The target is an Apple domain-containing protein from Araneoidea, possibly a single domain of it: MEECLAYNYKQENGTCQLMPTADLSKAEPDEEFQIIRKKITCIDQPCMHGGTCHDEPTSVNDFRGYKCTCPCGRCGPNCNKLHFGQVENACIYLFNAGYQKVKSQQECMSFCWDTQGCRSADYINSQGACWLNSVTGDEEPLTMDCDKWYPGVAYLFFNCTCDA

The starting antibody Fv, numbered sequentially along each chain, is: VH: EVQLQQSGGELAKPGASVKMSCKSSGYTFTNYTMHWAKQAAGAGLEWIGYIIPRFNSDAYNAAFKGKATLAADKSSSTAYMAAAALTSEDSAVYYCARQDWITLAYWGQGTTLTVSS VL: DVLMTQAPLTLPVSLGDQASISCRSSQALLPPYEEAPFEWYLQKPGQSPALLIYKISERFSGVPDRFSGSGSGTDFTLKISRVEAEDLGVYYCFQDAATDITFGGGTKLEIK

Modelled complex:
């Protein structure tokens, strides 16, 4: 049973039925079958983007037998969600770590995440331009009126704290 | 040894559709934006749009919205441009060009489209 | 929408002449992070376009130093100090200041 997250087991004749989902909220009682849910653990490497996995075997009502501690800029149960903020009309000059055409802030920060040495980015909406920075606003002061030259510019930075 | 190899010339009837390709080699396809341009006989270059293979995102010159459709196939490192509802004004050489940093440093050889009258 | 207007449309020269080609944008082209999104391309007869100048004035690799670019704001110029036969073709200016990327109409450099 590859890729099986849950299955029905009939003890009487050893029949096993693959369930298409591990979501037990839609399960109905059946006296002939037991629902056996396969729990995901850290052996399965469920934490993405360099997240640190911690086994949690006592978790009830969840197919996750683990919890991820996500790096700066990632959130969600498996660290698969980009988490970033912006400062409108701000930018960082002269710390160029890359450039790409993008169609959203999300794409710009995904490019930053995938680019070694990228610490933050400037997104220019009017140009569809993502300029990567090798520094952050903590290291170099932001220029706060960049929209004079670059209408629609925003400084983008990774959030290190995932709020509930 | 960056190469952009475009598909062969096309002959089409008015009202038909065409799909042309730009196959990349010598670099990582998903790391660069691919642009498309049109050059009608005796005319200048006209920017059509670009495709961002990393995100499968596209942008178009307003004049080509509804005319051109851009796509990328990561598994074959190939960019595509399709054009629909062809007229004689669509007869042109079509180029793909890879963006390198902020410039269009690498160009394909062009695909000639001829739309018969 | 940024419109790029080149002048002249045709520039007849003798070999060894100086040549000057202008390009005017309908909007000021402000450089993001000192990397101006303005280039010059040369299309030689029967060939694909090739990058000549980027960032207004920077020569691309392998481009001879007889080519120079200058300009700011809305007005840009390409100069060739001594025209050689290999310089003949159509020159295009190009801008990438918005998602509406634009080529100029072209300037044909030809023998008079």
């Amino acid at each position: 049973m590859e890729e099986c997250l849950a299955y029905n087991y009939k003890q009487e004749n050893g029949t096993c039925q693959l369930m298409p989902t591990a979501d037990l909220s839609k399960a109905e009682p059946d006296e002939e079958f037991q629902i056996i849910r396969k729990k995901i653990t850290c052996i399965d490497q469920p934490c993405m983007h360099g997240g640190t996995c911690h086994d949690e075997p006592t978790s009830v009502n969840d197919f996750r037998g683990y919890k991820c501690t996500c790096p700066c800029g990632r959130c969600g149960p498996n660290c698969n969600k980009l988490h970033f903020g912006q400062v409108e009309n701000a930018c960082i000059y002269l710390f160029n770590a890359g450039y790409q055409k993008v169609k959203s802030q999300q794409e710009c920060m995904s490019f930053c995440w995938d680019t070694q040495g990228c610490r933050s980015a400037d997104y220019i909406n009017s140009q569809g331009a993502c300029w990567l920075n090798s520094v952050t606003g903590d290291e170099e002061p932001l220029t706060m009126d960049c929209d004079k030259w670059y209408p629609g510019v925003a400084y983008l930075f990774f959030n290190c704290t995932c709020d509930a | 040894e960056v190469q952009l190899q475009q598909s062969g010339g096309e002959l089409a009837k008015p009202g038909a559709s065409v799909k042309m390709s730009c196959k990349s080699s010598g670099y990582t396809f998903t790391n660069y934006t691919m642009h498309w341009a049109k050059q009608a006989a005796g005319a200048g270059l006209e920017w059509i749009g670009y495709i961002i293979p990393r995100f499968n995102s596209d942008a178009y010159n307003a004049a080509f919205k509804g005319k051109a459709t851009l796509a990328a196939d990561k598994s074959s490192s190939t960019a595509y441009m399709a054009a629909a509802a062809l007229t004689s004004e669509d007869s042109a050489v079509y180029y793909c060009a890879r963006q390198d940093w902020i410039t269009l440093a690498y160009w394909g050889q062009g695909t000639t489209l001829t739309v018969s009258s | 929408d940024v419109l790029m207007t080149q002048a002249p449309l045709t520039l007849p020269v003798s070999l060894g002449d100086q040549a000057s080609i202008s390009c005017r944008s309908s909007q000021a082209l402000l450089p993001p992070y000192e990397e101006a999104p303005f280039e010059w391309y040369l299309q030689k007869p029967g060939q694909s376009p090739a990058l000549l100048i980027y960032k207004i004035s920077e020569r691309f690799s392998g481009v001879p130093d007889r080519f120079s670019g200058s300009g700011s704001g809305t007005d840009f110029t390409l100069k060739i100090s001594r025209v050689e036969a290999e310089d003949l073709g159509v020159y295009y200016c190009f801008q990438d200041a918005a998602t509406d990327i634009t080529f100029g109409g072209g300037t044909k450099l030809e023998i008079k």

All structures and effects on binding described here are computed predictions that have not been tested experimentally.

The first variant combines heavy-chain D58->N with light-chain P32->F and Y33->P, and ranks about level with the starting design. In CDR-H2, N58 keeps the backbone hydrogen bond to target K103. In CDR-L1, P33 retains target Y93 but gives up the tyrosine's contacts with target C91, W131 and D122. Position 32, previously unengaged, now packs against target C91, Y93 and Y150, so one ring may compensate for the other. The starting design remains the parent.

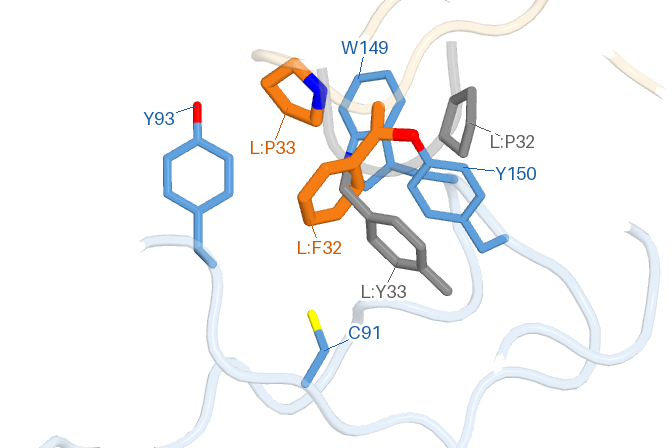
Light-chain Y33->P and P32->F, with the parent overlaid on the variant's pose, showing old side chains in gray, new ones in orange and target C91, Y93, W149 and Y150 in blue. Throughout, dashed lines are the polar contacts of just the one model drawn; some don't hold up in repeat predictions, and the text doesn't count them.

Light-chain A97->Q with A98->L is predicted to diminish binding sharply. In the parent's CDR-L3, A97 makes a backbone hydrogen bond to target Q127, and A98 grazes target S126 and Q127. The variant cannot be placed reliably on the target, perhaps because this turn lacks room for two larger side chains.

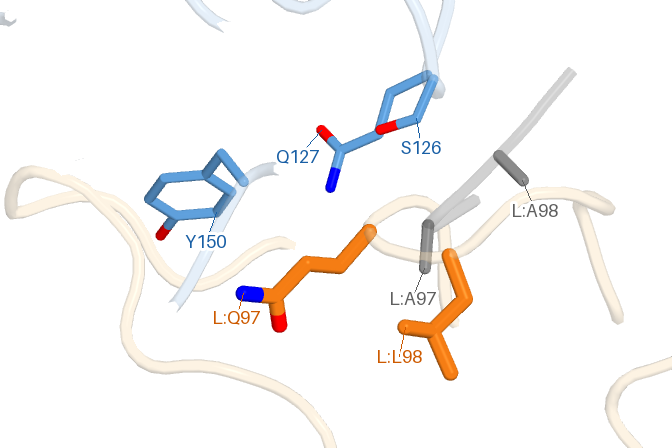
Light-chain A98->L and A97->Q beside target S126, Q127 and Y150.

A variant carrying heavy-chain Y32->L, Y50->T and D58->I ranks far worse. In the parent, Y32 of CDR-H1 has no stable contact, while in CDR-H2, Y50 lies against target K101 and D58 forms a backbone hydrogen bond to target K103. Threonine may be too short to cover the lysine's aliphatic stem, but there is no dependable complex to confirm this.

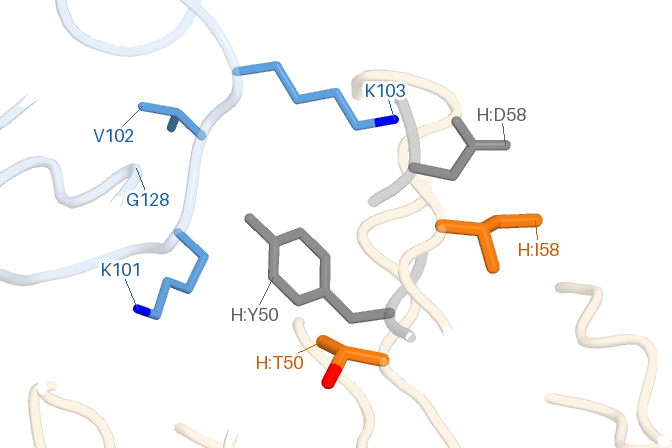
Heavy-chain Y50->T and D58->I with target K101, V102, K103 and G128.

With heavy-chain I52->L and light-chain D96->P and T99->I, the Fv is much less likely to bind, by the model. Heavy-chain I52 originally contacts target K101 and V102, light-chain D96 forms a salt bridge with that lysine, and light-chain T99 skims target S126. The new contacts are uncertain. Proline removes the charge and constrains CDR-L3, which makes it a plausible cause.

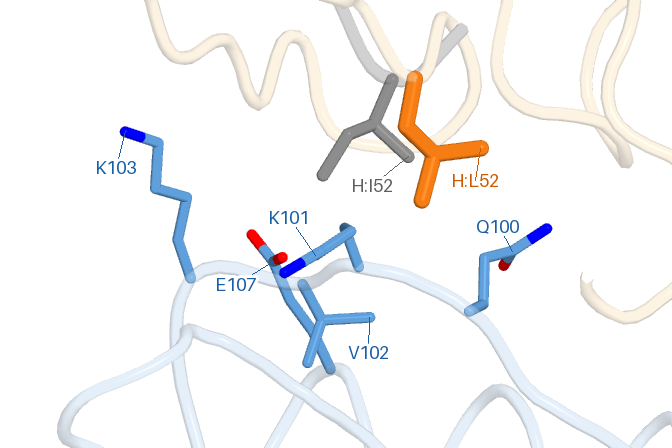
Heavy-chain I52->L among target Q100, K101, V102, K103 and E107.

Heavy-chain F55->I, S57->T and Q99->A together rank far worse. In the parent's CDR-H2, F55 rests on the target helix at E107 and S110, and S57 hydrogen-bonds to target E107, whereas Q99 in CDR-H3 makes only marginal contact. No reliable pose emerges. Two β-branched side chains may fit poorly against the helix.

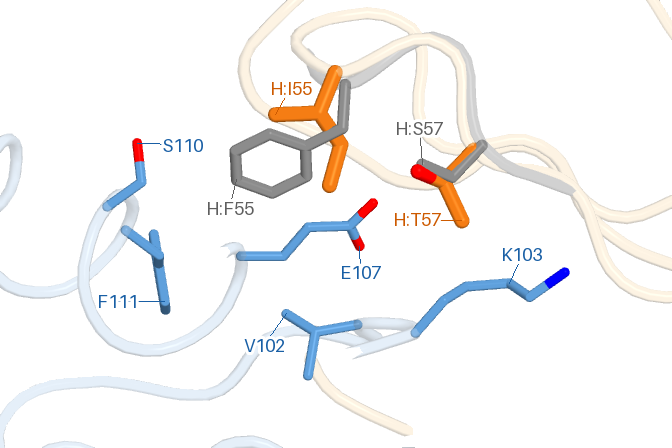
Heavy-chain F55->I and S57->T, overlaid on the parent's pose, with target V102, K103, E107, S110 and F111.

Combining heavy-chain F55->H and Q99->Y with light-chain A97->N is predicted to diminish binding greatly. These mutations put a more polar ring at the helix contact, add bulk near target Y99 and K101, and enlarge the residue bonded to target Q127. Any of them could be responsible, and the variant's placement is too uncertain to tell.

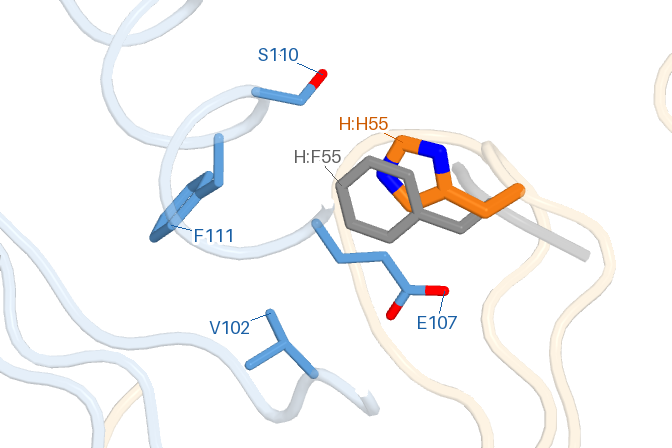
Heavy-chain F55->H, superimposed on the parent's pose, with target V102, E107, S110 and F111.

Heavy-chain W101->N paired with light-chain Y33->F ranks better. In CDR-H3, the tryptophan's packing against target G98, Y99 and W131 gives way to a hydrogen bond from asparagine to the target Y99 backbone. Light-chain F33 loses the hydrogen bond to target D122 and the contact with W131, but keeps target C91 and Y93 and adds Y150. Elsewhere, heavy-chain I52 and R54 reach target F111, and heavy-chain N31 gains a backbone hydrogen bond to target Q100. The smaller side chains may let the loops settle differently, although their effects cannot be separated. Both mutations enter the new parent.

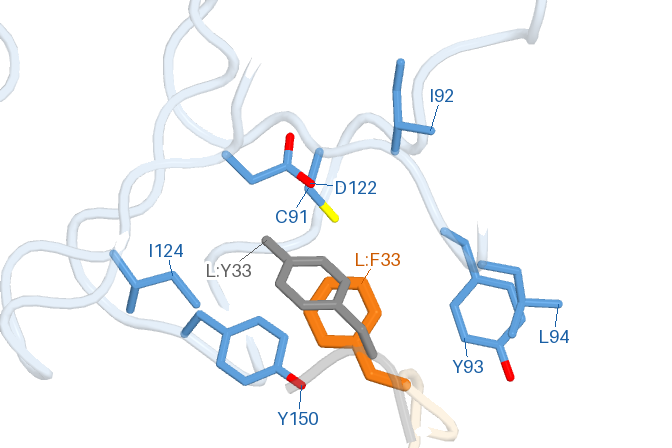
Light-chain Y33->F with target C91, I92, Y93, L94, D122, I124 and Y150.

Heavy-chain R54->D with light-chain A97->Y ranks far worse than this parent. R54 in CDR-H2 had packed against target F111 and formed a salt bridge with target D114, which an aspartate would probably repel. The tyrosine may also crowd the backbone bond to target Q127. Without a trustworthy pose, both remain inferences.

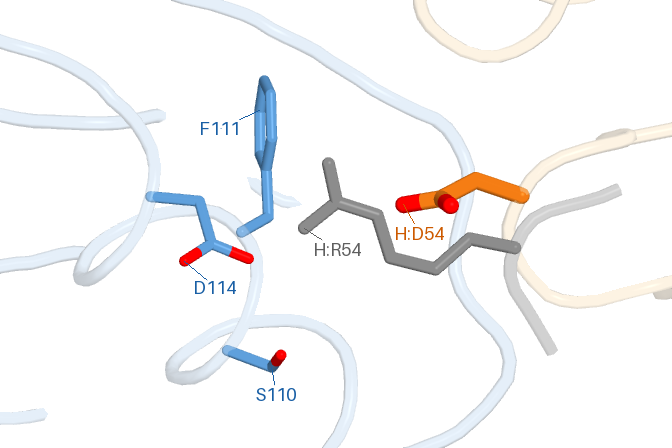
Heavy-chain R54->D beside target S110, F111 and D114.

Heavy-chain T33->P plus light-chain E35->D and A97->S makes binding much less likely, by the model. In the parent these residues meet target K101, the N96 and W131 pair, and Q127, respectively. The variant has no well-defined placement. Proline could distort CDR-H1, and the shorter aspartate could fall short of its partners.

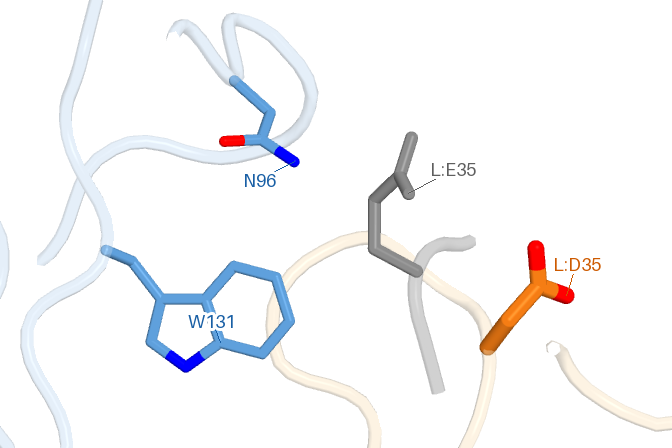
Light-chain E35->D, overlaid on the parent's pose, with target N96 and W131.

Heavy-chain R54->K and I102->T, together with light-chain P32->I, are predicted to boost binding. Heavy-chain K54 preserves the salt bridge to target D114 and packs against target S110 and F111, while T102 in CDR-H3 keeps the contacts with target Y99 and W131. Light-chain position 32 moves from target Y93 and W149 to W131 and Y150, whose rings suit a branched hydrocarbon. Target K101 trades heavy-chain T33 for heavy-chain H35 and Q99. No single mutation can be credited, and all three are carried forward.

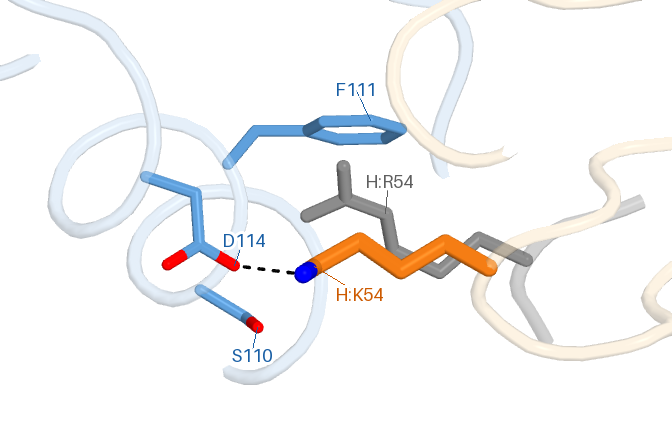
Heavy-chain R54->K with target S110, F111 and D114.

The variant with heavy-chain F55->I and light-chain P31->R ranks far worse. The parent's F55 spans target E107, S110 and F111, whereas P31 in CDR-L1 only brushes target Y150. The new interface cannot be modeled with confidence. Loss of the flat ring is a likely factor, though the proline may also help shape its loop.

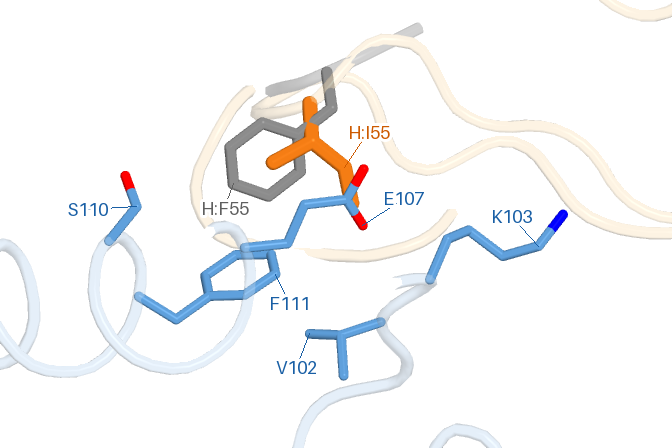
Heavy-chain F55->I, placed on the parent's pose, with target V102, K103, E107, S110 and F111.

Heavy-chain I52->S with light-chain I32->L leaves predicted binding about unchanged. Heavy-chain position 52 exchanges packing against target K101 and F111 for contact with target Q100 and a hydrogen bond to the K101 backbone, so a polar bond may offset the lost nonpolar surface. Light-chain L32 meets target W131 and Y150 as isoleucine did. The parent is retained.

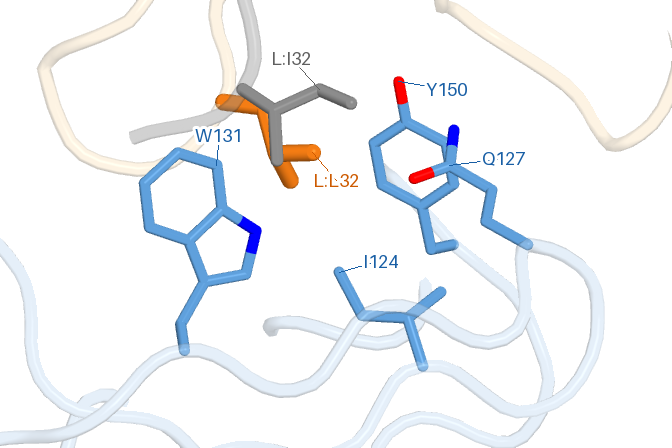
Light-chain I32->L with target I124, Q127, W131 and Y150.

Light-chain F33->W and A98->Q give a variant that ranks about the same. The parent's F33 contacts target C91, Y93, D122, I124, W131 and Y150, of which tryptophan keeps only C91 and Y93. Light-chain Q98 touches target Q127 more lightly than alanine did, while light-chain A97 regains its backbone bond there. The contacts do not fully explain why the narrower packing costs so little. Neither mutation is kept.

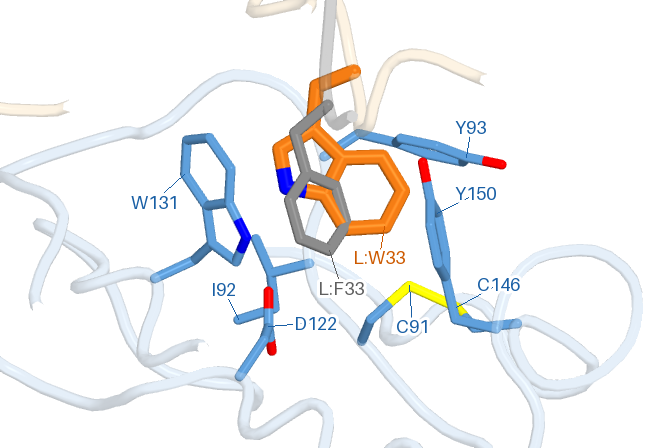
Light-chain F33->W with target C91, I92, Y93, D122, W131, C146 and Y150.

Heavy-chain T33->E with light-chain F33->Y is predicted to diminish binding severely. The parent's threonine lies at the edge of target Q100 and K101, and its phenylalanine sits in the patch around target Y93 and W131. The variant yields no credible pose. Because the starting design accommodates this tyrosine, suspicion falls more on the longer, charged glutamate, although the tyrosine's surroundings have since changed.

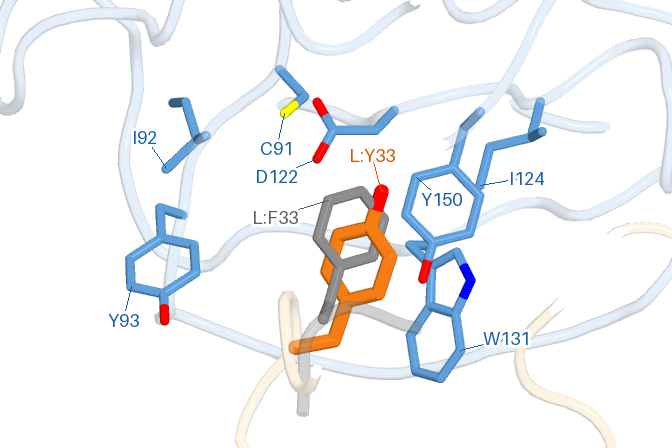
Light-chain F33->Y with target C91, I92, Y93, D122, I124, W131 and Y150.

With heavy-chain F55->L and N101->M, the Fv is far less likely to bind, by the model. Leucine removes the ring from target E107, S110 and F111, and methionine cannot reproduce asparagine's hydrogen bond to the target Y99 backbone. Either loss could matter, and the resulting contacts are unresolved.

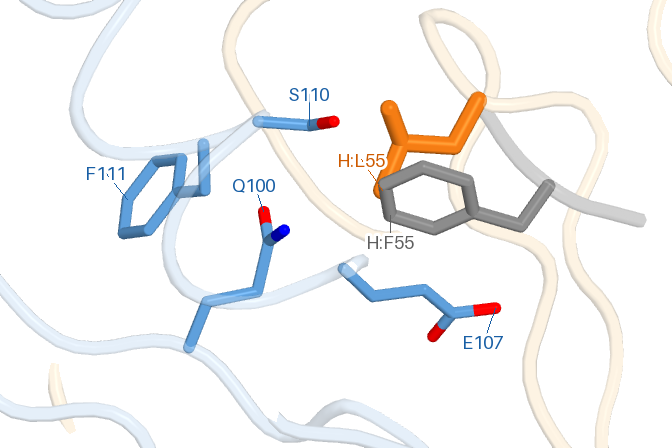
Heavy-chain F55->L with target Q100, E107, S110 and F111.

Light-chain E34->W plus T99->Q ranks on a par with the parent. In CDR-L1, tryptophan lies against target Y93 and L94, as glutamate did. In CDR-L3, position 99 shifts a glancing contact from target Q127 to S126. Both sites appear tolerant, but the mutations are not adopted.

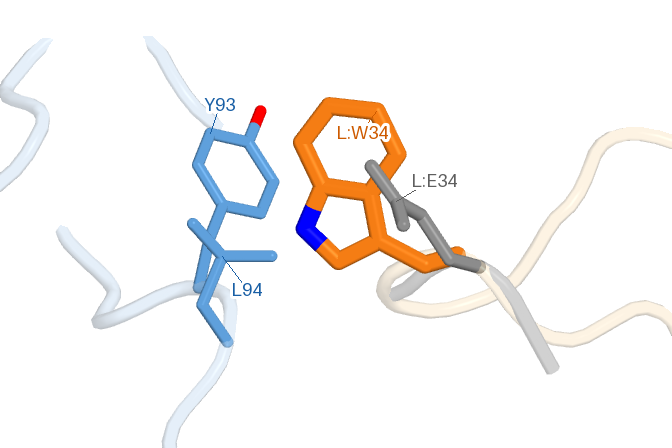
Light-chain E34->W beside target Y93 and L94.

Heavy-chain N31->S with light-chain P37->L ranks better. In CDR-H1, serine maintains the backbone hydrogen bond to target Q100. In CDR-L1, leucine reaches target W131, where proline had no lasting contact. Light-chain I32 also gains target Q127, and light-chain D96 adds hydrogen bonds to target Y99 and Q127, although heavy-chain H35 and Q99 leave target K101 and light-chain A98 leaves target Q127. Extra nonpolar cover for the tryptophan is a plausible benefit, but neither mutation is tested alone. Both are kept.

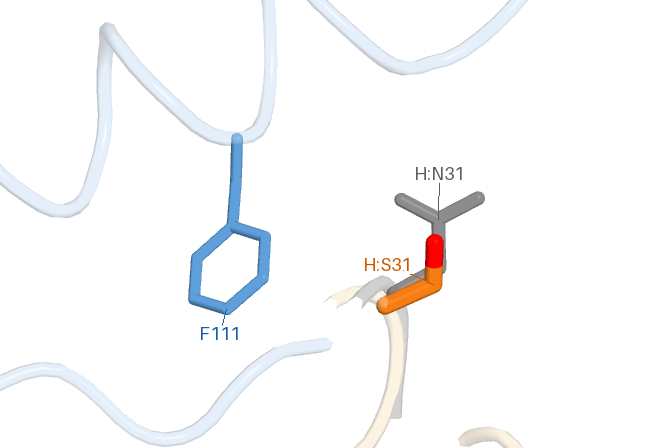
Heavy-chain N31->S with target F111.

This variant is the best overall, ranking far better than the starting design, with a confidently predicted interface. It carries heavy-chain N31->S, R54->K, W101->N and I102->T, and light-chain P32->I, Y33->F and P37->L.

Its sequence is: VH: EVQLQQSGGELAKPGASVKMSCKSSGYTFTSYTMHWAKQAAGAGLEWIGYIIPKFNSDAYNAAFKGKATLAADKSSSTAYMAAAALTSEDSAVYYCARQDNTTLAYWGQGTTLTVSS VL: DVLMTQAPLTLPVSLGDQASISCRSSQALLPIFEEALFEWYLQKPGQSPALLIYKISERFSGVPDRFSGSGSGTDFTLKISRVEAEDLGVYYCFQDAATDITFGGGTKLEIK

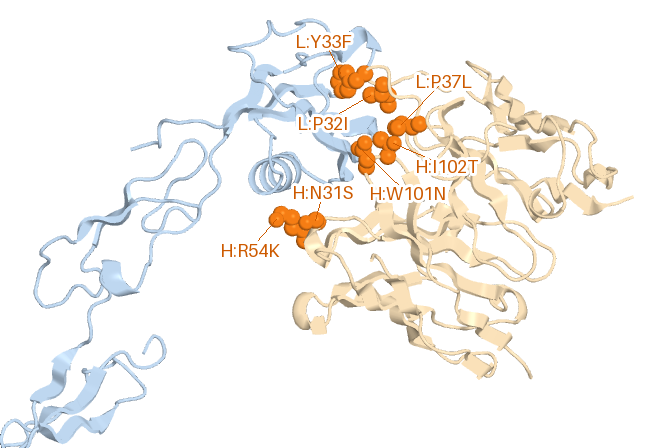
The final complex, with the target in pale blue, the binder in pale orange and side chains that differ from the start as orange spheres.

The predictions favor a binder that engages three neighboring parts of the target, with the caveat that every variant changes several positions at once. At the target helix bearing E107, S110, F111 and D114, they favor phenylalanine at heavy-chain 55, a positive side chain at heavy-chain 54 and a small hydrogen-bonding residue at heavy-chain 57. Along the target strand from Y99 to K101, they favor compact polar residues at heavy-chain 31 and 101 that form hydrogen bonds involving the backbone, with target K101 held by heavy-chain Y50 and the acidic light-chain D96. On the aromatic patch of target Y93, W131 and Y150, they favor a ring at light-chain 33, supported by aliphatic side chains at light-chain 32 and 37.

Heavy-chain 52 and light-chain 34 and 99 appear to allow some variety. The changes to avoid are those seen only in variants that rank far worse, notably replacing heavy-chain F55, reversing the charge at heavy-chain 54, removing heavy-chain Y50 or light-chain D96, placing proline or glutamate at heavy-chain 33, and enlarging light-chain A97.